Target, a retroviral-like aspartic protease family protein from Nostocales (possibly one domain): MLRIYETEALVDTGAVRTVLPMSIALELGLRIRGQQIAQYANGNEESIGVTEPVIIELVGREITEATLVTGNIVLIGQTVLETLDLLVDCRNQRLLPNPEHPNYPVMRI

Starting design, a 72-residue minibinder: RPLTPDERDVRRVRRRLRRKYADLGPAEFRRRFAGEMREYLDENPPDLADQFLADVNFVPARIRLRRAPSSQ

Predicted starting complex, target first:
């Protein structure tokens, strides 16, 4: 059974990985398939769940990737922006296709 | 290109504030984060490029999420 969840997310250019709240993971029926160790400034470590792959669609483009499960906000990370070749338009508060390649995404490797 | 010391400092503060407010919903998060980040930048103004401005703001985006079919 295919479930679709539509929501507002925030773009977090300071993060590598995209994160989802547990509530959304549960609504999509996502399983936790791994763990990521996070280390805080005080040296403490915490294990954060990693979902099975999720299809993330925005700006008419889509990517499939595993996400971290934490927090109460969907935060879009750099991997999504780079793979989908999206730029942040701070003036208009939105994401745009890269104007150098408006009709197809280009990712540098 | 390597980050300048100012860029590294801004990203460190940004990461700290992101974690500080991790339990808030999107609107309150943006408000609290923006307030503290603006205060920091007023006292510690870095040389900013457009991408760096994106680092100090959380631009909203409408998304759709669904399971990948290979999980069957």
């Amino acid at each position: 059974m295919l479930r679709i969840y539509e929501t507002e997310a925030l773009v977090d250019t300071g993060a590598v990985r995209t994160v989802l709240p547990m509530s959304i993971a549960l609504e999509l029926g996502l399983r936790i398939r791994g763990q990521q160790i996070a280390q805080y400034a005080n040296g403490n470590e915490e294990s954060i769940g990693v979902t099975e792959p999720v299809i993330i669609e925005l700006v008419g483009r889509e990517i499939t990737e595993a996400t971290l499960v934490t927090g109460n906000i969907v935060l879009i990370g750099q991997t999504v922006l780079e793979t989908l070749d999206l730029l942040v338009d701070c003036r208009n508060q939105r994401l745009l296709p890269n104007p150098e390649h408006p009709n197809y995404p280009v990712m540098r490797i | 290109r390597p980050l300048t010391p100012d860029e590294r400092d801004v990203r460190r503060v940004r990461r700290r504030l992101r974690r500080k407010y991790a339990d808030l919903g999107p609107a309150e998060f943006r408000r609290r984060f923006a307030g503290e980040m603006r205060e920091y930048l007023d006292e510690n103004p870095p040389d900013l490029a457009d991408q760096f401005l994106a680092d100090v703001n959380f631009v909203p985006a409408r998304i759709r999420l669904r399971r990948a079919p290979s999980s069957q």

The binder's C-terminal strand paired with target strands spanning Tyr5–Val11 and Ile55–Glu57, while its helices lay over target Leu10, Asp12, Thr13 and Ile73. All structures and binding outcomes here were computed, not measured. Each candidate was built on the best design so far, the template. Residues belong to the binder unless marked as the target's.

The first candidate was Gln51→Leu + Arg62→Leu + Arg67→Glu. Gln51 had no steady contact, while Arg62 and Arg67 formed salt bridges with target Glu6 and Glu52, respectively. It was a weaker predicted hit than the template. No reliable pose emerged, so the cost of removing those bridges could only be guessed.

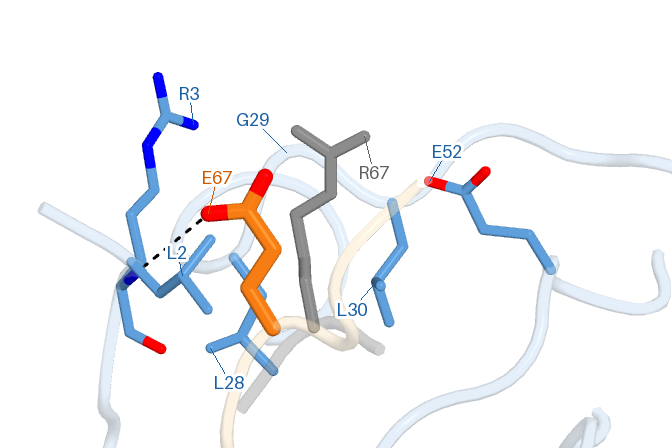
Arg67→Glu near target Leu28 and Glu52, with the old side chain gray, the new one orange and target residues blue. The close-ups each come from a single predicted structure, whose polar contacts are dashed; the text goes by what most predictions agree on, which may be fewer bonds.

Asp55→Met + Asn57→Ala + Ala61→Gln came next. Asp55 hydrogen-bonded to target Thr13, Asn57 grazed target Cys90, and Ala61 paired with the backbone of target Ala9. The predicted result was improved binding, and this became the template. Met55 made little contact, but Ala57 gained backbone bonds to target Thr13, and Gln61 kept its pairing while reaching target Val11, Leu58 and Leu95. Longer pairing and better coverage of that hydrophobic patch may both have helped.

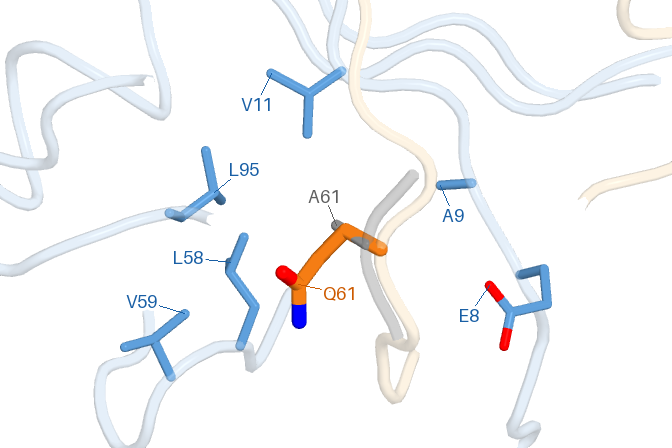
Ala61→Gln among target Ala9, Val11, Leu58 and Leu95.

Gln61→Ala + Leu65→Ala + Ala68→Ser reverted that glutamine and changed residues lying against target Tyr5, Leu28, Val54 and Ile56 (Leu65) and target Pro53 and Ile55 (Ala68). With these in place, predicted affinity fell. The pose shifted: Ala61 paired with target Thr7, while Ala65 and Ser68 made only glancing contacts. The larger side chains had probably held the strand in register.

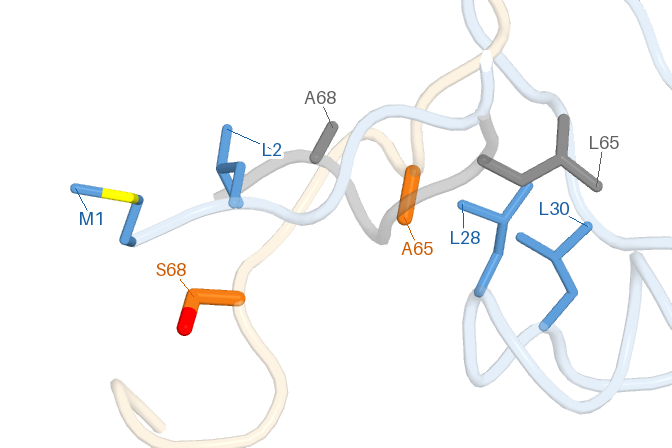
Leu65→Ala + Ala68→Ser near target Leu2 and Leu28, with the old binder overlaid on the new pose.

In Arg18→Tyr + Val59→Leu + Arg67→Glu, the outgoing arginines bridged to target Asp12 and Glu52, and Val59 touched target Gln93 and Arg94. This candidate was a comparable predicted hit, and the template stayed. Both bridges disappeared, but Leu59 added packing against target Val11 and Leu95, and Glu67 paired with target Arg3. Gains and losses may have cancelled.

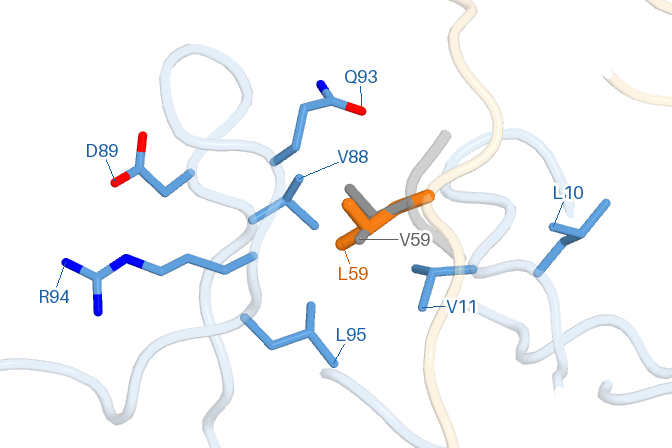
Val59→Leu beside target Val11, Gln93 and Leu95.

Phe29→Met + Leu65→His + Arg66→Tyr followed. Phe29 brushed target Leu10, Leu65 sat among target Leu28, Val54 and Ile56, and Arg66 bridged to target Glu57 and Glu62. The modelled result was a large loss of binding, with no dependable pose. A polar ring in a hydrophobic pocket and a missing positive charge were plausible causes.

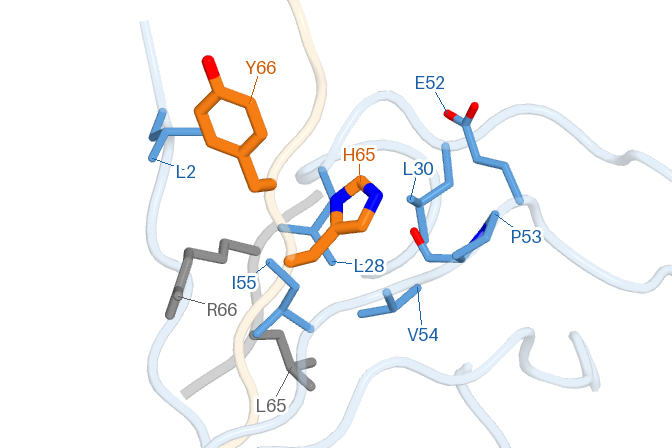
Leu65→His + Arg66→Tyr near target Leu28, Val54 and Ile55, overlaid on the earlier design's pose.

Leu41→Tyr + Leu53→Ile + Phe58→Gln replaced leucines touching target Arg91 and Cys90, and a ring lying on target Leu10 and Asp12. Computed affinity dropped. Tyr41 and Ile53 made little or no contact, and Gln58 hydrogen-bonded to target Asp12 but left target Leu10. The polar bond apparently did not repay the lost packing.

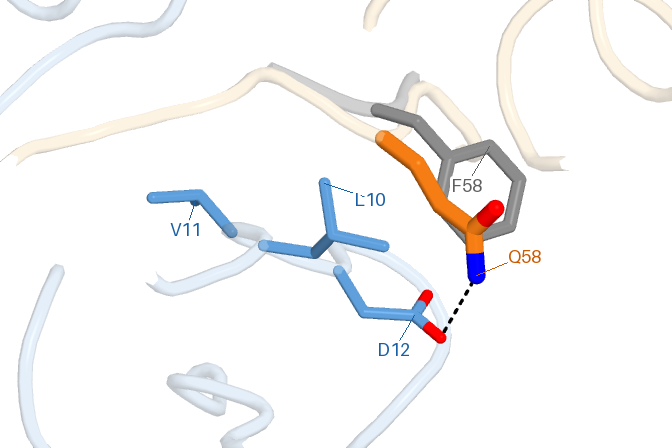
Phe58→Gln beside target Leu10 and Asp12.

Before Tyr21→Gln + Ala57→Leu + Arg67→Lys, Tyr21 covered target Leu10 and Ile73, Ala57 bonded to target Thr13, and Arg67 bridged to target Glu52. The candidate was a weaker hit in the prediction. Lys67 kept the bridge, so the likelier costs were Gln21 losing contact and Leu57 giving up the backbone bonds.

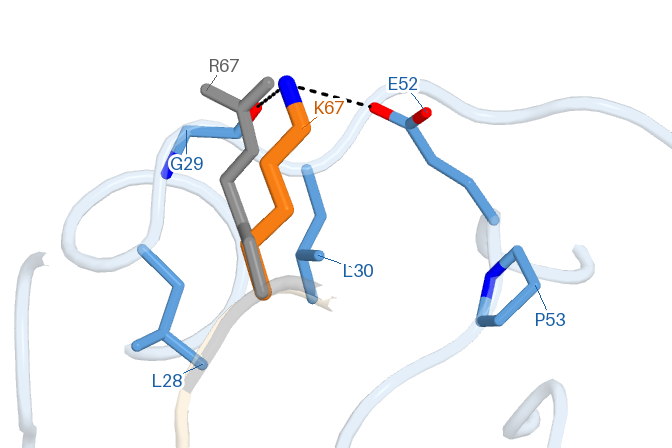
Arg67→Lys near target Gly29, Leu30 and Glu52.

Phe33→Arg + Leu53→Gly + Phe58→Tyr changed two residues resting on target Cys90 and the ring over target Leu10 and Asp12. The expected result was a loss of binding. Arg33 and Gly53 scarcely reached the target, and both Tyr58 and Arg14 lost their contacts with target Asp12. Removing hydrophobic bulk and putting glycine in a helix may have loosened the binder's fold.

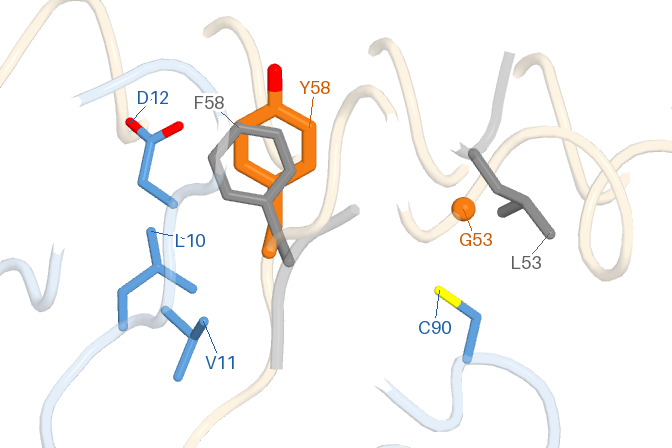
Phe58→Tyr + Leu53→Gly near target Leu10, Asp12 and Cys90.

Phe58→Glu + Arg62→Tyr + Pro69→Glu replaced the same ring, an arginine bridging to target Glu6 and Glu8, and a proline grazing target Ile55. With these substitutions, predicted affinity declined. Glu58 sat close to the like charge of target Asp12, Tyr62 offered a hydrogen bond and packing in place of salt bridges, and Glu69 made no steady contact. This acidic surface probably disfavored the shift toward negative charge.

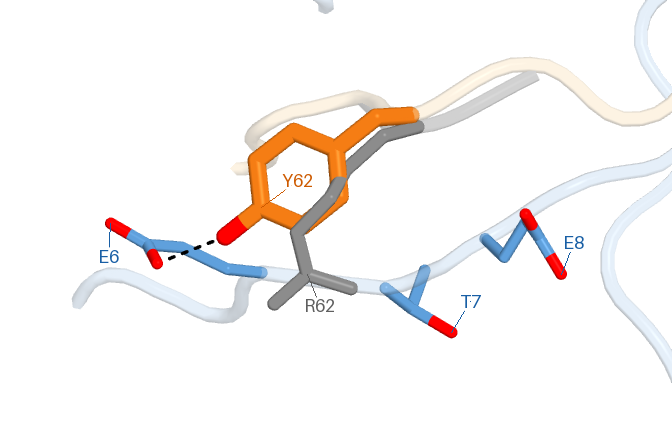
Arg62→Tyr beside target Glu6, Thr7 and Glu8.

Next was Leu41→Phe + Phe58→Leu + Ile63→Val. Leu41 touched target Arg91, Phe58 target Leu10 and Asp12, and Ile63 target Thr7, Ala9 and Leu58. It was a weaker computed hit than the template. Phe41 lost contact, but the two smaller residues kept their packing partners, and Val63 added target Ile76. The contacts did not clearly explain the result.

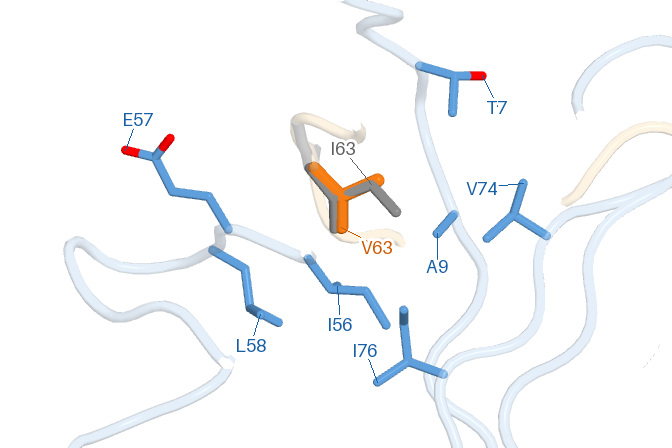
Ile63→Val among target Thr7, Ala9, Leu58 and Ile76.

Arg14→Tyr + Arg18→Lys + Pro26→Leu changed both arginines bridging to target Asp12 and a proline touching target Glu8. The predicted result was a large improvement in binding, making this the template. Tyr14 hydrogen-bonded to and packed against target Asp12, Lys18 kept a salt bridge, and Leu26 spread across target Glu8, Ala9, Leu10 and Ile73. Phe29 also settled onto the last two. The gain plausibly came from covering hydrophobic surface while keeping the aspartate paired.

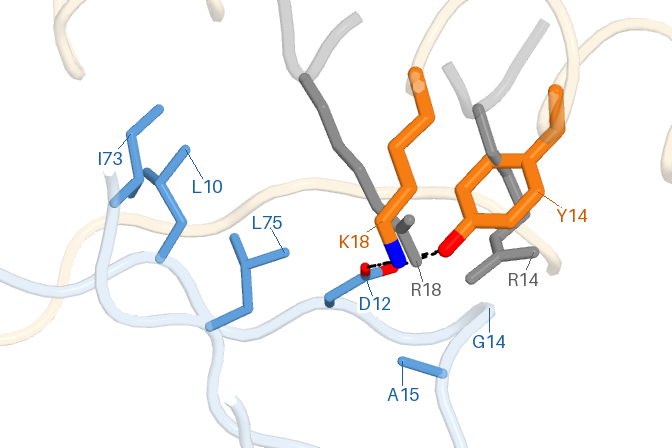
Arg14→Tyr + Arg18→Lys around target Asp12 and Gly14.

Tyr14→Arg + Arg19→Asn + Met55→Gln reverted the tyrosine on target Asp12 and Gly14, and changed residues contacting target Tyr40 and Thr13. Modelled affinity fell sharply. Arg14 regained its salt bridge without the ring's packing, while Asn19 and Gln55 only skimmed the target. This suggested that packing at position 14 mattered more than charge, though the substitution was never tested alone.

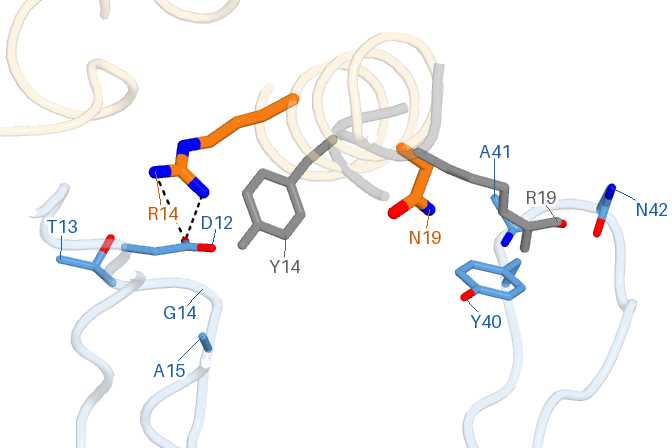
Tyr14→Arg + Arg19→Asn near target Asp12, Gly14 and Tyr40.

Before Ala22→Met + Arg66→Lys + Ala68→Leu, Ala22 grazed target Asn72, Arg66 bridged to target Glu57 and Glu62, and Ala68 touched target Pro53 and Ile55. The candidate was a weaker predicted hit. Yet Lys66 kept both bridges, and Met22 and Leu68 added contacts. Packing lost elsewhere, on target Ile73 and Leu75, may have counted, but the cause was unclear.

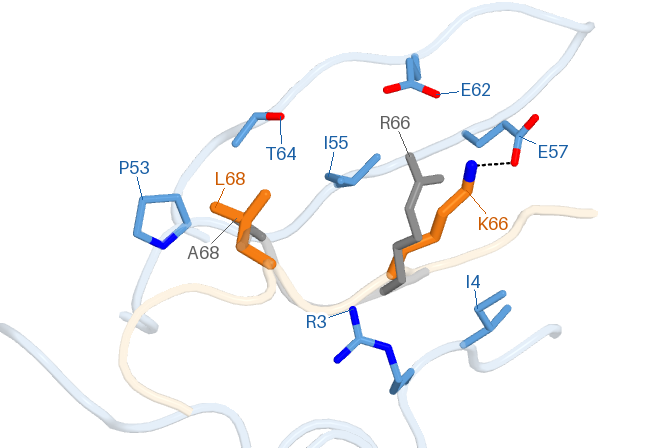
Arg66→Lys + Ala68→Leu near target Ile55, Glu57, Glu62 and Thr64.

Lys18→Phe + Pro60→Ser + Gln61→Trp replaced the lysine bridging to target Asp12, a proline on target Glu8 and Leu10, and the glutamine against target Leu58 and Leu95. The computed result was a large loss of binding. The binder could not be placed with confidence; tryptophan may have been too bulky there, or serine may have left the strand too flexible.

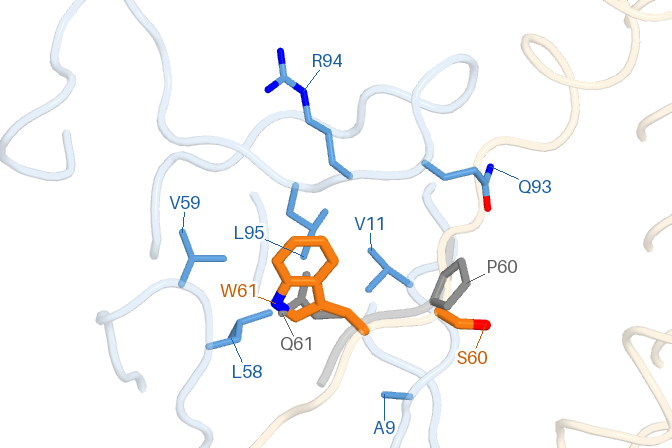
Gln61→Trp + Pro60→Ser near target Ala9, Leu58 and Leu95.

In Glu39→Ala + Pro45→Tyr + Ala68→Pro, only Ala68 had steady contacts, with target Pro53 and Ile55. Predicted affinity rose greatly, and the candidate became the template. Pro68 added target Val54, and elsewhere Arg11 and Tyr14 gained hydrogen bonds to the backbone of target Gly14. Proline may have stiffened the strand's exit, although Ala39 and Tyr45, still off the interface, could have acted through the fold.

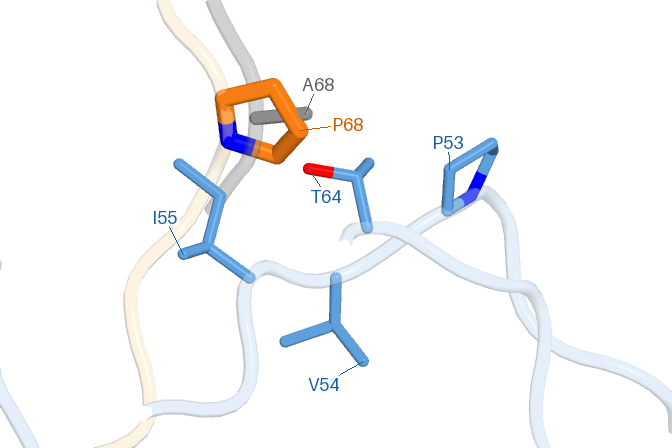
Ala68→Pro against target Pro53, Val54 and Ile55.

Ala57→Leu + Leu65→Trp + Arg67→Val changed residues contacting target Thr13 (Ala57), target Leu28 and Ile56 (Leu65), and target Leu28 and Leu30 (Arg67). It was a weaker modelled hit than the template. All three gained contacts, with Trp65 reaching target Thr7, Leu20 and Val74, but Arg62 and Ile63 no longer packed against target Thr7. The large ring may have crowded its neighbors.

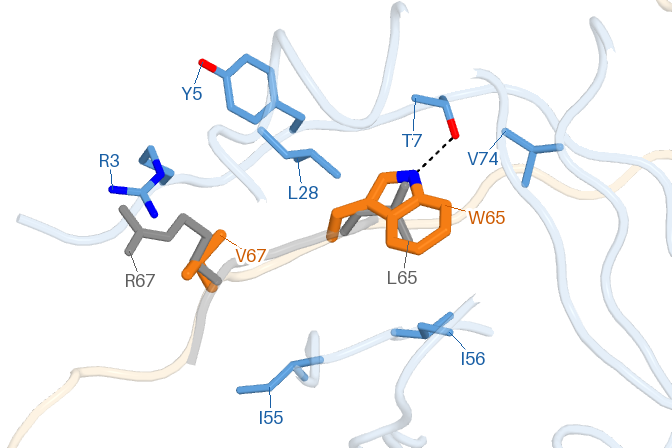
Leu65→Trp + Arg67→Val near target Arg3, Thr7, Leu28 and Val74.

The best design overall, predicted to bind far better than the start, carried Arg14→Tyr + Arg18→Lys + Pro26→Leu + Glu39→Ala + Pro45→Tyr + Asp55→Met + Asn57→Ala + Ala61→Gln + Ala68→Pro: RPLTPDERDVRRVYRRLKRKYADLGLAEFRRRFAGEMRAYLDENYPDLADQFLAMVAFVPQRIRLRRPPSSQ

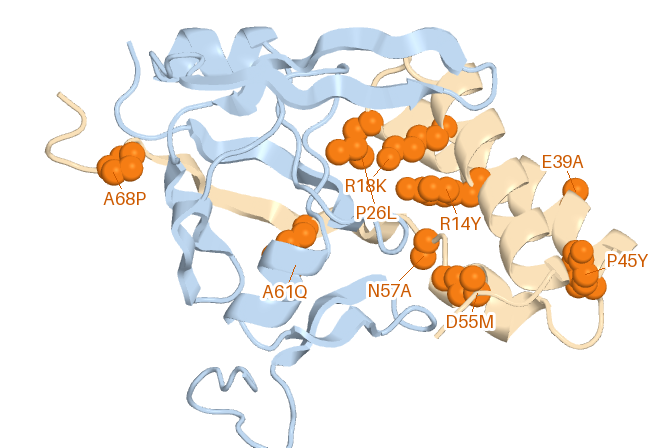
The final complex, with the target pale blue, the binder pale orange and side chains that differ from the start as orange spheres.

Because substitutions came in groups, preferences at single positions remained inferences. The predictions favored a binder strand paired in register with the target, with small Ala57, a medium aliphatic residue at 59, Gln61 reaching target Leu58 and Leu95, Ile63 and Leu65 in hydrophobic pockets, and Pro68 at its end. Arginines at 62, 64 and 66 matched target Glu6, Glu57 and Glu62. Hydrophobic Leu26, Phe29 and Phe58 covered the patch around target Leu10, while Tyr14 and Lys18 gave target Asp12 a hydrogen-bonding ring and a positive partner.

The predictions disfavored every candidate that replaced Phe58 or Leu65, as well as those with leucine at 57, alanine or tryptophan in place of Gln61, or no positive charge at 62. Extra contacts from larger side chains did not by themselves improve predicted binding.